# Mutating a minibinder against a TetR/AcrR family regulator

The target is a TetR/AcrR family transcriptional regulator from Propionibacteriales.

Target sequence: MTPARRRWNRPPLSKDAIVSASLELVDAEGLGALTMRRVADELDVAPMSLYRHVKDRQALLVGMLDAVALAVRPVPRGSSPRGEIGEILRSLHDTFRTHPWVIGVLANDGLASEHIMPLIDQALGCLLRAGLPEKEAARGWGILFHHLVGETLFTHRTGPTYAQTLIRSMDLTQMPSLARLAQSEPRPHSDAVEDSLDLLLDCVLPHEGERPPRGI

Starting binder sequence: SLKIPEEEIKGTGKSAEEYLRKLAEKLRKQVEKEYEKRAKTSGLSPKTLKDQLEDEALDMIMQQLDKVKDQLGDKYEEIKKDVFKIIEN

Predicted complex (target, then binder):
């Protein structure tokens, strides 16, 4: 008797196996490639077998979000609220770069993972510990999160965008600000992201010396 | 997109099994109609488009199967297999 011939040497089909195969498929080919048949083919099972473990496509997408959320790099509590939320934002940014399809599932499908909620709570806690009232902490988080979403959606890796091509062909005489910016050297993408996060944190967080000056 | 006909859901006097088989046939027809409608404009390969439309139909039929699972009793697995065959053609 050899281990290769026993039934228990082939792991049974599970929700985790289905989610893992789906993640590999979507990371390689994009969200548009995700079908129960493609996942079943990758697992060498009939599509009907998948429905014993995931009820529908929505359950599969949530399971994929859960797996991504559980793999997000954790951020230990730091002594500085600014440093700590900065690390949370970098951890989320790294996750979005690795799994850009997540943005579409959050925004277009309107789904979320419960497993990201502790990290979001930690980020809000940073804003509160930095001295923001609850309303400003919520607004600040929204600004920071939406920036990461926009950055992920609008990152272009090759060649000029349509807008850049259009600007090069236009008469910019009546648009002097575009004319000046069209002559500027582009910044590397990685530097732009770090600078924009620093700018946003400066805007969202209180600064030293925000106490009103005495009598002036 | 695909939809469950309201009149088929409200059919009275039909068994849960007959309801599900008829629903699967209607969903199969919708898959074929939606495929023809989208085939040249979707940006997907023909196989991927068909798979996505069939997945949508299977999701809908599974929701209906769950609602009538107790009514089907011992026939649940047989009916599930049959409706999958209808949708997957």

All structures and binding effects here come from computation, not measurement.

## Mutant 1: E54Q and L58Q

The pair E54Q and L58Q seems to hurt predicted binding. In the binder's second helix, E54 forms a salt bridge with target R37, and L58 rests against target Y51. The mutant cannot be placed reliably on the target, so its contacts are unknown. Losing either the charge or the hydrophobic side chain could be responsible. The starting binder remains the working design.

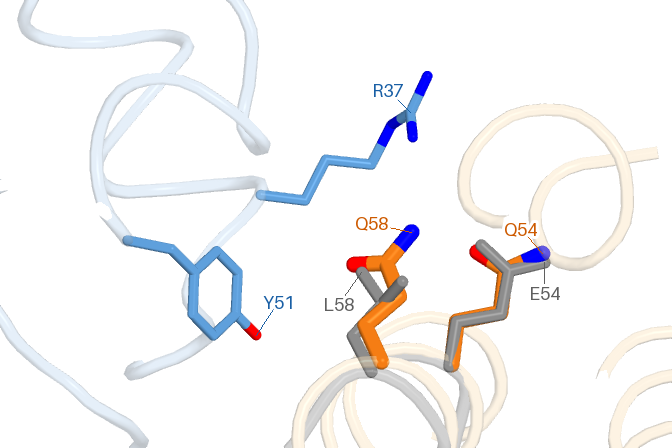
Binder mutations E54Q and L58Q, with old side chains in gray, new ones in orange, and target R37 and Y51 in blue. Dashes in these pictures mark polar contacts in a single prediction; some don't hold up in repeat predictions, and the text doesn't count them.

## Mutant 2: D59Y

D59Y leaves the binder's modelled hold on the target tighter. Binder D59, in helix 2, lies against target D56 and hydrogen-bonds to target Y51 and the R57 backbone. Tyrosine gives up those bonds but spreads across target M36, Y51, V54, K55, D56 and R57.

Its neighbors adjust too. Binder Q52 moves its hydrogen bond from the backbone of target G32 to that of L34, binder D55 trades contact with target T35 for a hydrogen bond to Y51, and binder Q63 bonds to the target K55 backbone. The broader packing and new bonds plausibly outweigh the losses. D59Y enters the working design.

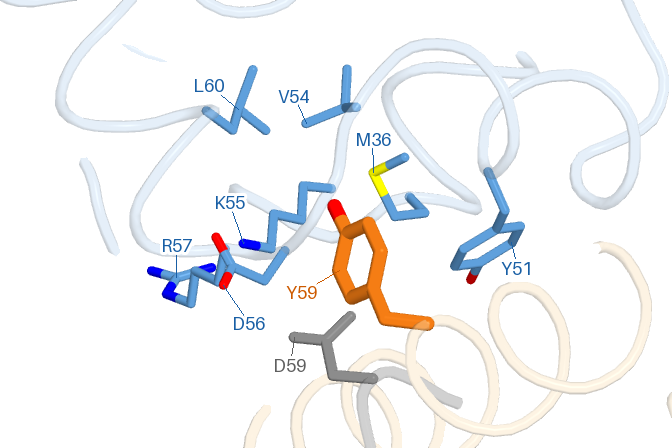
Binder D59Y with target M36, Y51, V54, K55, D56, R57 and L60.

## Mutant 3: D51S

D51S appears detrimental to computed binding. Binder D51, in helix 2, touches target T35 and forms a salt bridge with target R37. Serine keeps the T35 contact but has no charge to offer the arginine, which probably explains the decline. The working design keeps D51.

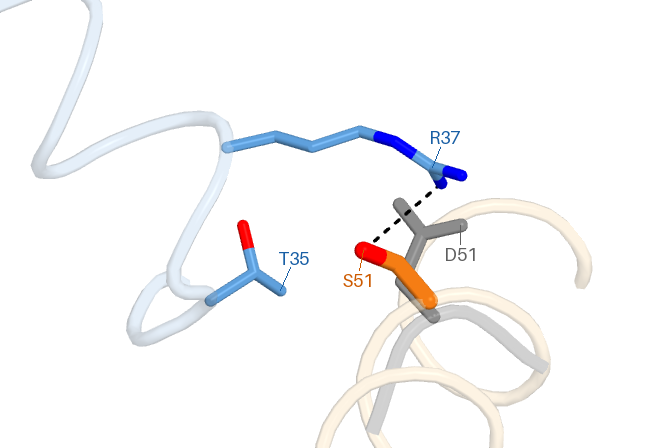
Binder D51S with target T35 and R37.

## Mutant 4: K40E

The predicted effect of K40E on binding is neutral. Binder position 40 lies in a loop, where neither lysine nor glutamate makes lasting contact with the target. That is presumably why even a charge reversal matters so little. The mutation is not kept.

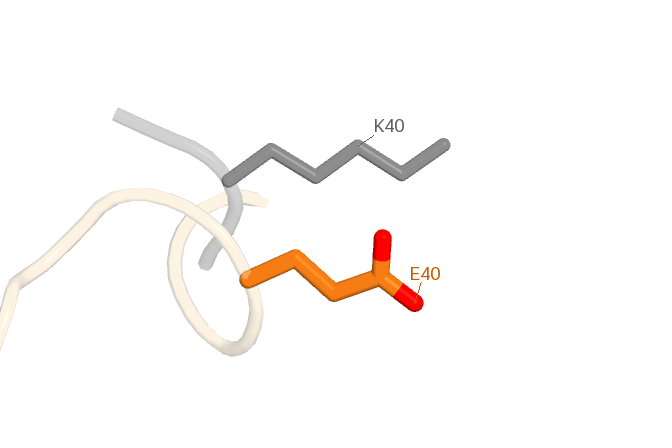
Binder K40E, with no target residue near enough to draw.

## Mutant 5: F84L

F84L seems to hurt predicted binding badly. Binder F84, in helix 3, sits against target P47, M48 and Y51, and with leucine there is no trustworthy model of the complex. Leucine is hydrophobic too, but it is smaller and branched, and may fail to cover this patch as a flat ring does. F84 stays.

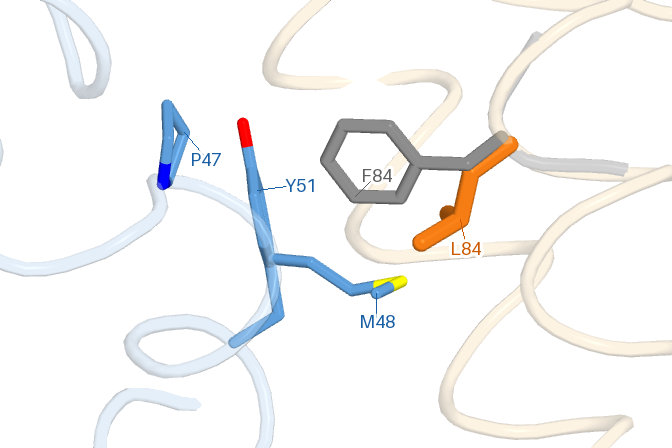
Binder F84L, overlaid on the earlier design's pose, with target P47, M48 and Y51.

## Mutant 6: G13P and Y59D

Together, G13P and Y59D leave the computed hold looser than the working design's. Binder position 13, in helix 1, has no stable target contact before or after. Returning binder position 59 to aspartate exchanges the tyrosine's broad packing for the original contacts with target Y51, D56 and R57, and undoes the adjustments at binder Q52, D55 and Q63.

Reversing the earlier gain could explain the result, although proline may also disturb its helix. Neither mutation is adopted.

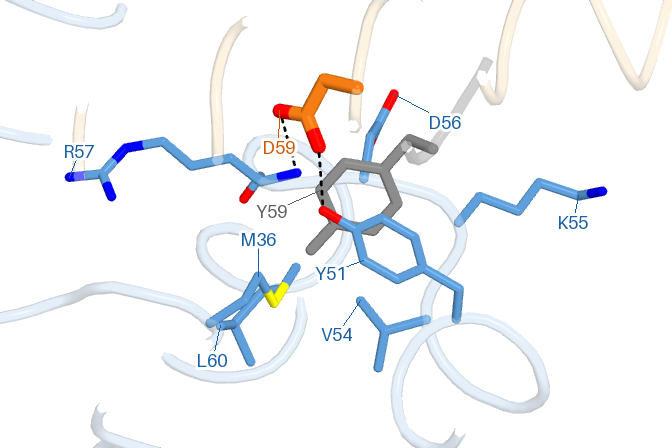
Binder Y59D with target M36, Y51, V54, K55, D56, R57 and L60.

## Mutant 7: F84M

F84M appears strongly detrimental to modelled binding. The binder loses the ring that meets target P47, M48 and Y51, and its position on the target becomes uncertain. With both flexible methionine and branched leucine faring poorly, hydrophobicity alone looks insufficient here, and phenylalanine's shape probably matters. The working design retains F84.

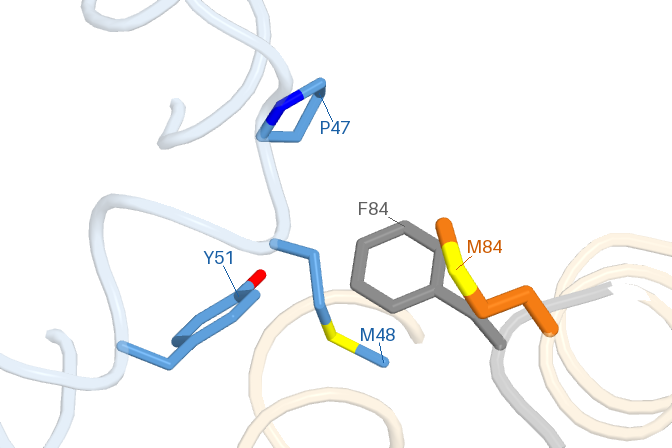
Binder F84M with target P47, M48 and Y51.

## Mutant 8: L58Y and Y59D

The combined effect of L58Y and Y59D on predicted binding is positive. Binder L58 touches only target Y51, whereas Y58 also reaches target P47. Binder D59 again replaces broad packing with its original contacts, and those of binder Q52, D55 and Q63 revert with it.

This mutant differs from the starting binder only by L58Y, yet it outperforms a design that already beat the start. The credit therefore goes to Y58, whose ring likely suits the proline and tyrosine surfaces opposite. Tyrosine at both 58 and 59 is untested. Both mutations carry forward.

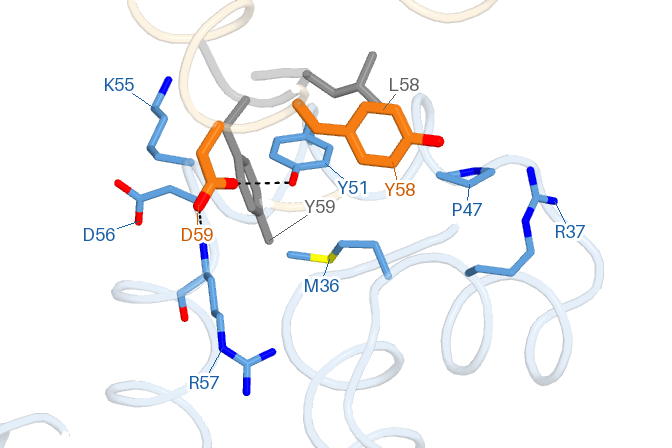
Binder L58Y and Y59D with target M36, R37, P47, Y51, K55, D56 and R57.

## Mutant 9: Y58K and K80M

Combining Y58K with K80M seems to hurt computed binding severely. Binder K58 still touches target Y51, but it loses P47 and brings a positive charge close to target R37. In binder helix 3, M80 contacts target M48 as the lysine did. Repulsion and lost packing at position 58 are the likelier causes, though this mutant alone cannot separate the two mutations. The working design is unchanged.

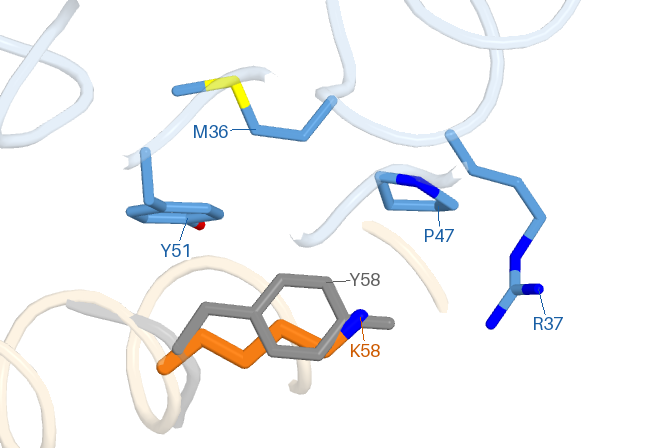
Binder Y58K with target M36, R37, P47 and Y51.

## Mutant 10: I9L

I9L leaves the predicted hold about as it was. It swaps similar hydrophobic side chains in a binder loop, and neither engages the target consistently, so little change is unsurprising. I9 stays.

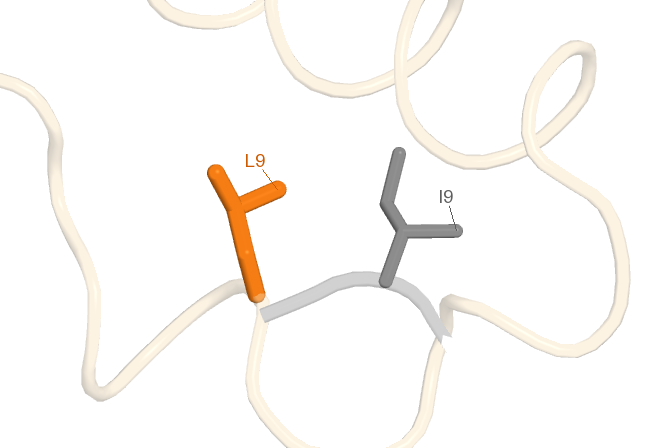
Binder I9L, with the old binder overlaid on the new pose and no target residue close enough to show.

## Mutant 11: Q52T and F84W

The pair Q52T and F84W appears highly detrimental to predicted binding. In binder helix 2, Q52 hydrogen-bonds to the target G32 backbone, while the shorter threonine only grazes target T35. Binder W84 keeps phenylalanine's contacts with target M48 and Y51 and adds P47, but binder Y58 loses its own contact with that proline.

The bulkier tryptophan may crowd Y58, the missing hydrogen bond may be costly, or both. Neither mutation is kept.

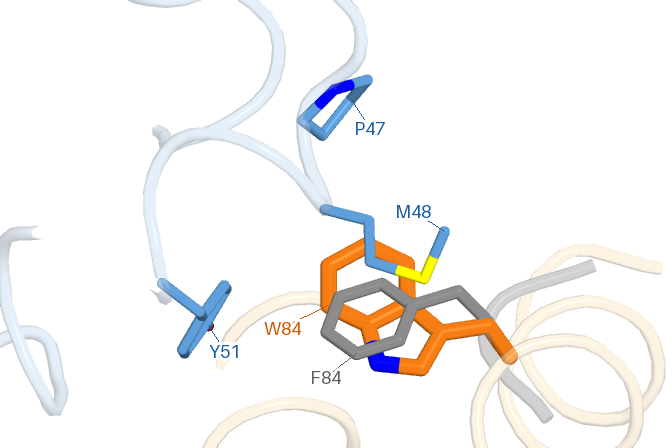
Binder F84W with target P47, M48 and Y51.

## Mutant 12: K80M

The modelled effect of K80M on binding is positive. Binder K80 contacts only target M48, while methionine lies against both M48 and Y51. An uncharged, flexible side chain probably fits this largely nonpolar surface better than lysine does. The result also points to Y58K as the damaging mutation in mutant 9. K80M joins the working design.

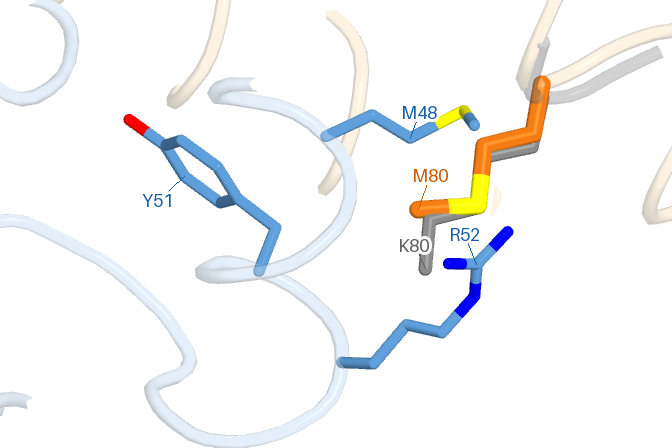
Binder K80M with target M48, Y51 and R52.

## Mutant 13: E77K and E88R

E77K with E88R seems to hurt predicted binding greatly. In binder helix 3, E77 forms a salt bridge with target R52, and E88 just brushes target R37 and P47. The mutant yields no dependable bound arrangement. Both mutations turn a negative charge positive near a target arginine, so repulsion is plausible, but their shares are unknown. Both glutamates stay.

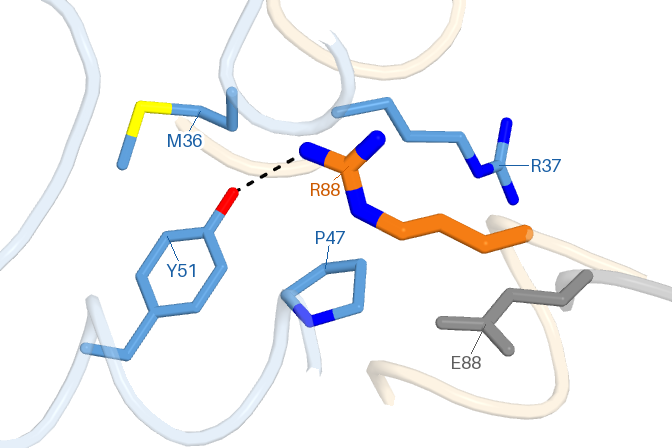
Binder E88R with target M36, R37, P47 and Y51.

## Mutant 14: D51E and Y58W

D51E and Y58W leave the computed hold much looser. Binder E51 keeps the contacts with target T35 and R37 and adds a hydrogen bond to T35, while binder L44 newly touches target G32. Binder W58 retains target Y51 but loses P47. Target Y51 also loses its hydrogen bond from binder D59 and its contact with binder M62.

Either larger side chain might shift helix 2 enough to spoil the fit around target Y51, despite the gains elsewhere. Both mutations are set aside.

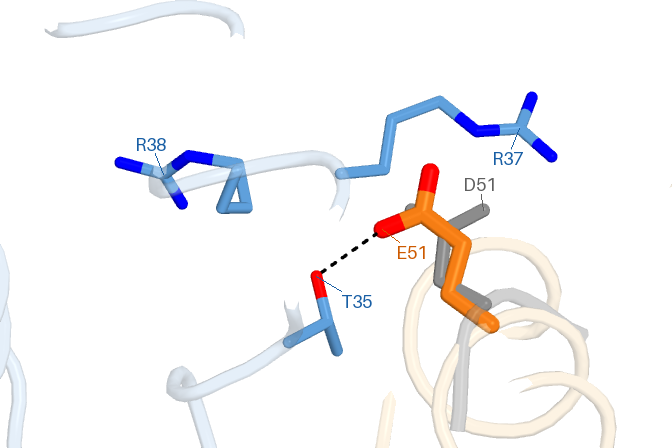
Binder D51E with target T35, R37 and R38.

## Mutant 15: K81E

K81E appears inconsequential for predicted binding. At binder position 81, in helix 3, lysine and glutamate both lean on target M48. The contact probably uses the side chain's carbon stem and depends little on its charge. K81 is retained.

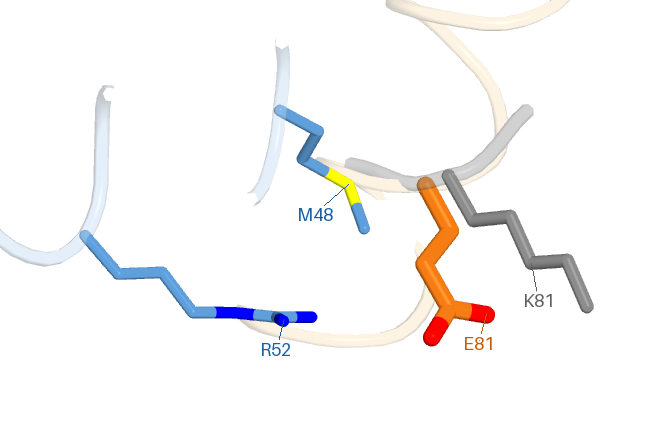
Binder K81E with target M48 and R52.

## The resulting design

The best design is mutant 12, which differs from the start by L58Y and K80M. It is predicted to bind far better than the starting binder, and its interface is modelled with confidence.

Final binder sequence: SLKIPEEEIKGTGKSAEEYLRKLAEKLRKQVEKEYEKRAKTSGLSPKTLKDQLEDEAYDMIMQQLDKVKDQLGDKYEEIMKDVFKIIEN

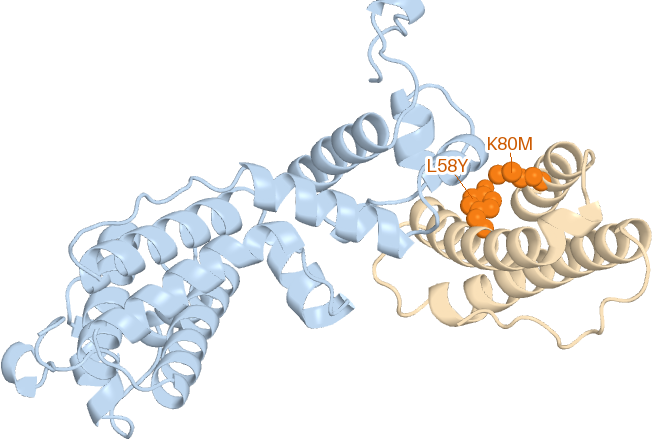
The whole final complex, with the target in pale blue, the binder in pale orange, and the L58Y and K80M side chains as orange spheres.

## What this target wants from a binder

The predictions favor close packing over target P47, M48 and Y51, supplied by tyrosine at binder position 58, methionine at 80 and phenylalanine at 84, with M62 alongside. At binder position 59, aspartate provides hydrogen bonds in the best design, while tyrosine is favored when position 58 is leucine.

Around this patch, the predictions favor keeping the binder's acidic residues: D51 and E54 beside target R37, and E77 opposite target R52. Binder Q52 and D55 add hydrogen bonds to the target backbone at G32 and M36. Binder positions 9, 40 and 81 tolerate the substitutions tried.

The models argue against leucine or methionine at binder position 84, serine at 51, and positive charges near target R37 or R52. Tryptophan at binder position 58 or 84 also looks risky. The evidence on positive charges and tryptophan is less direct, because it comes from paired mutations.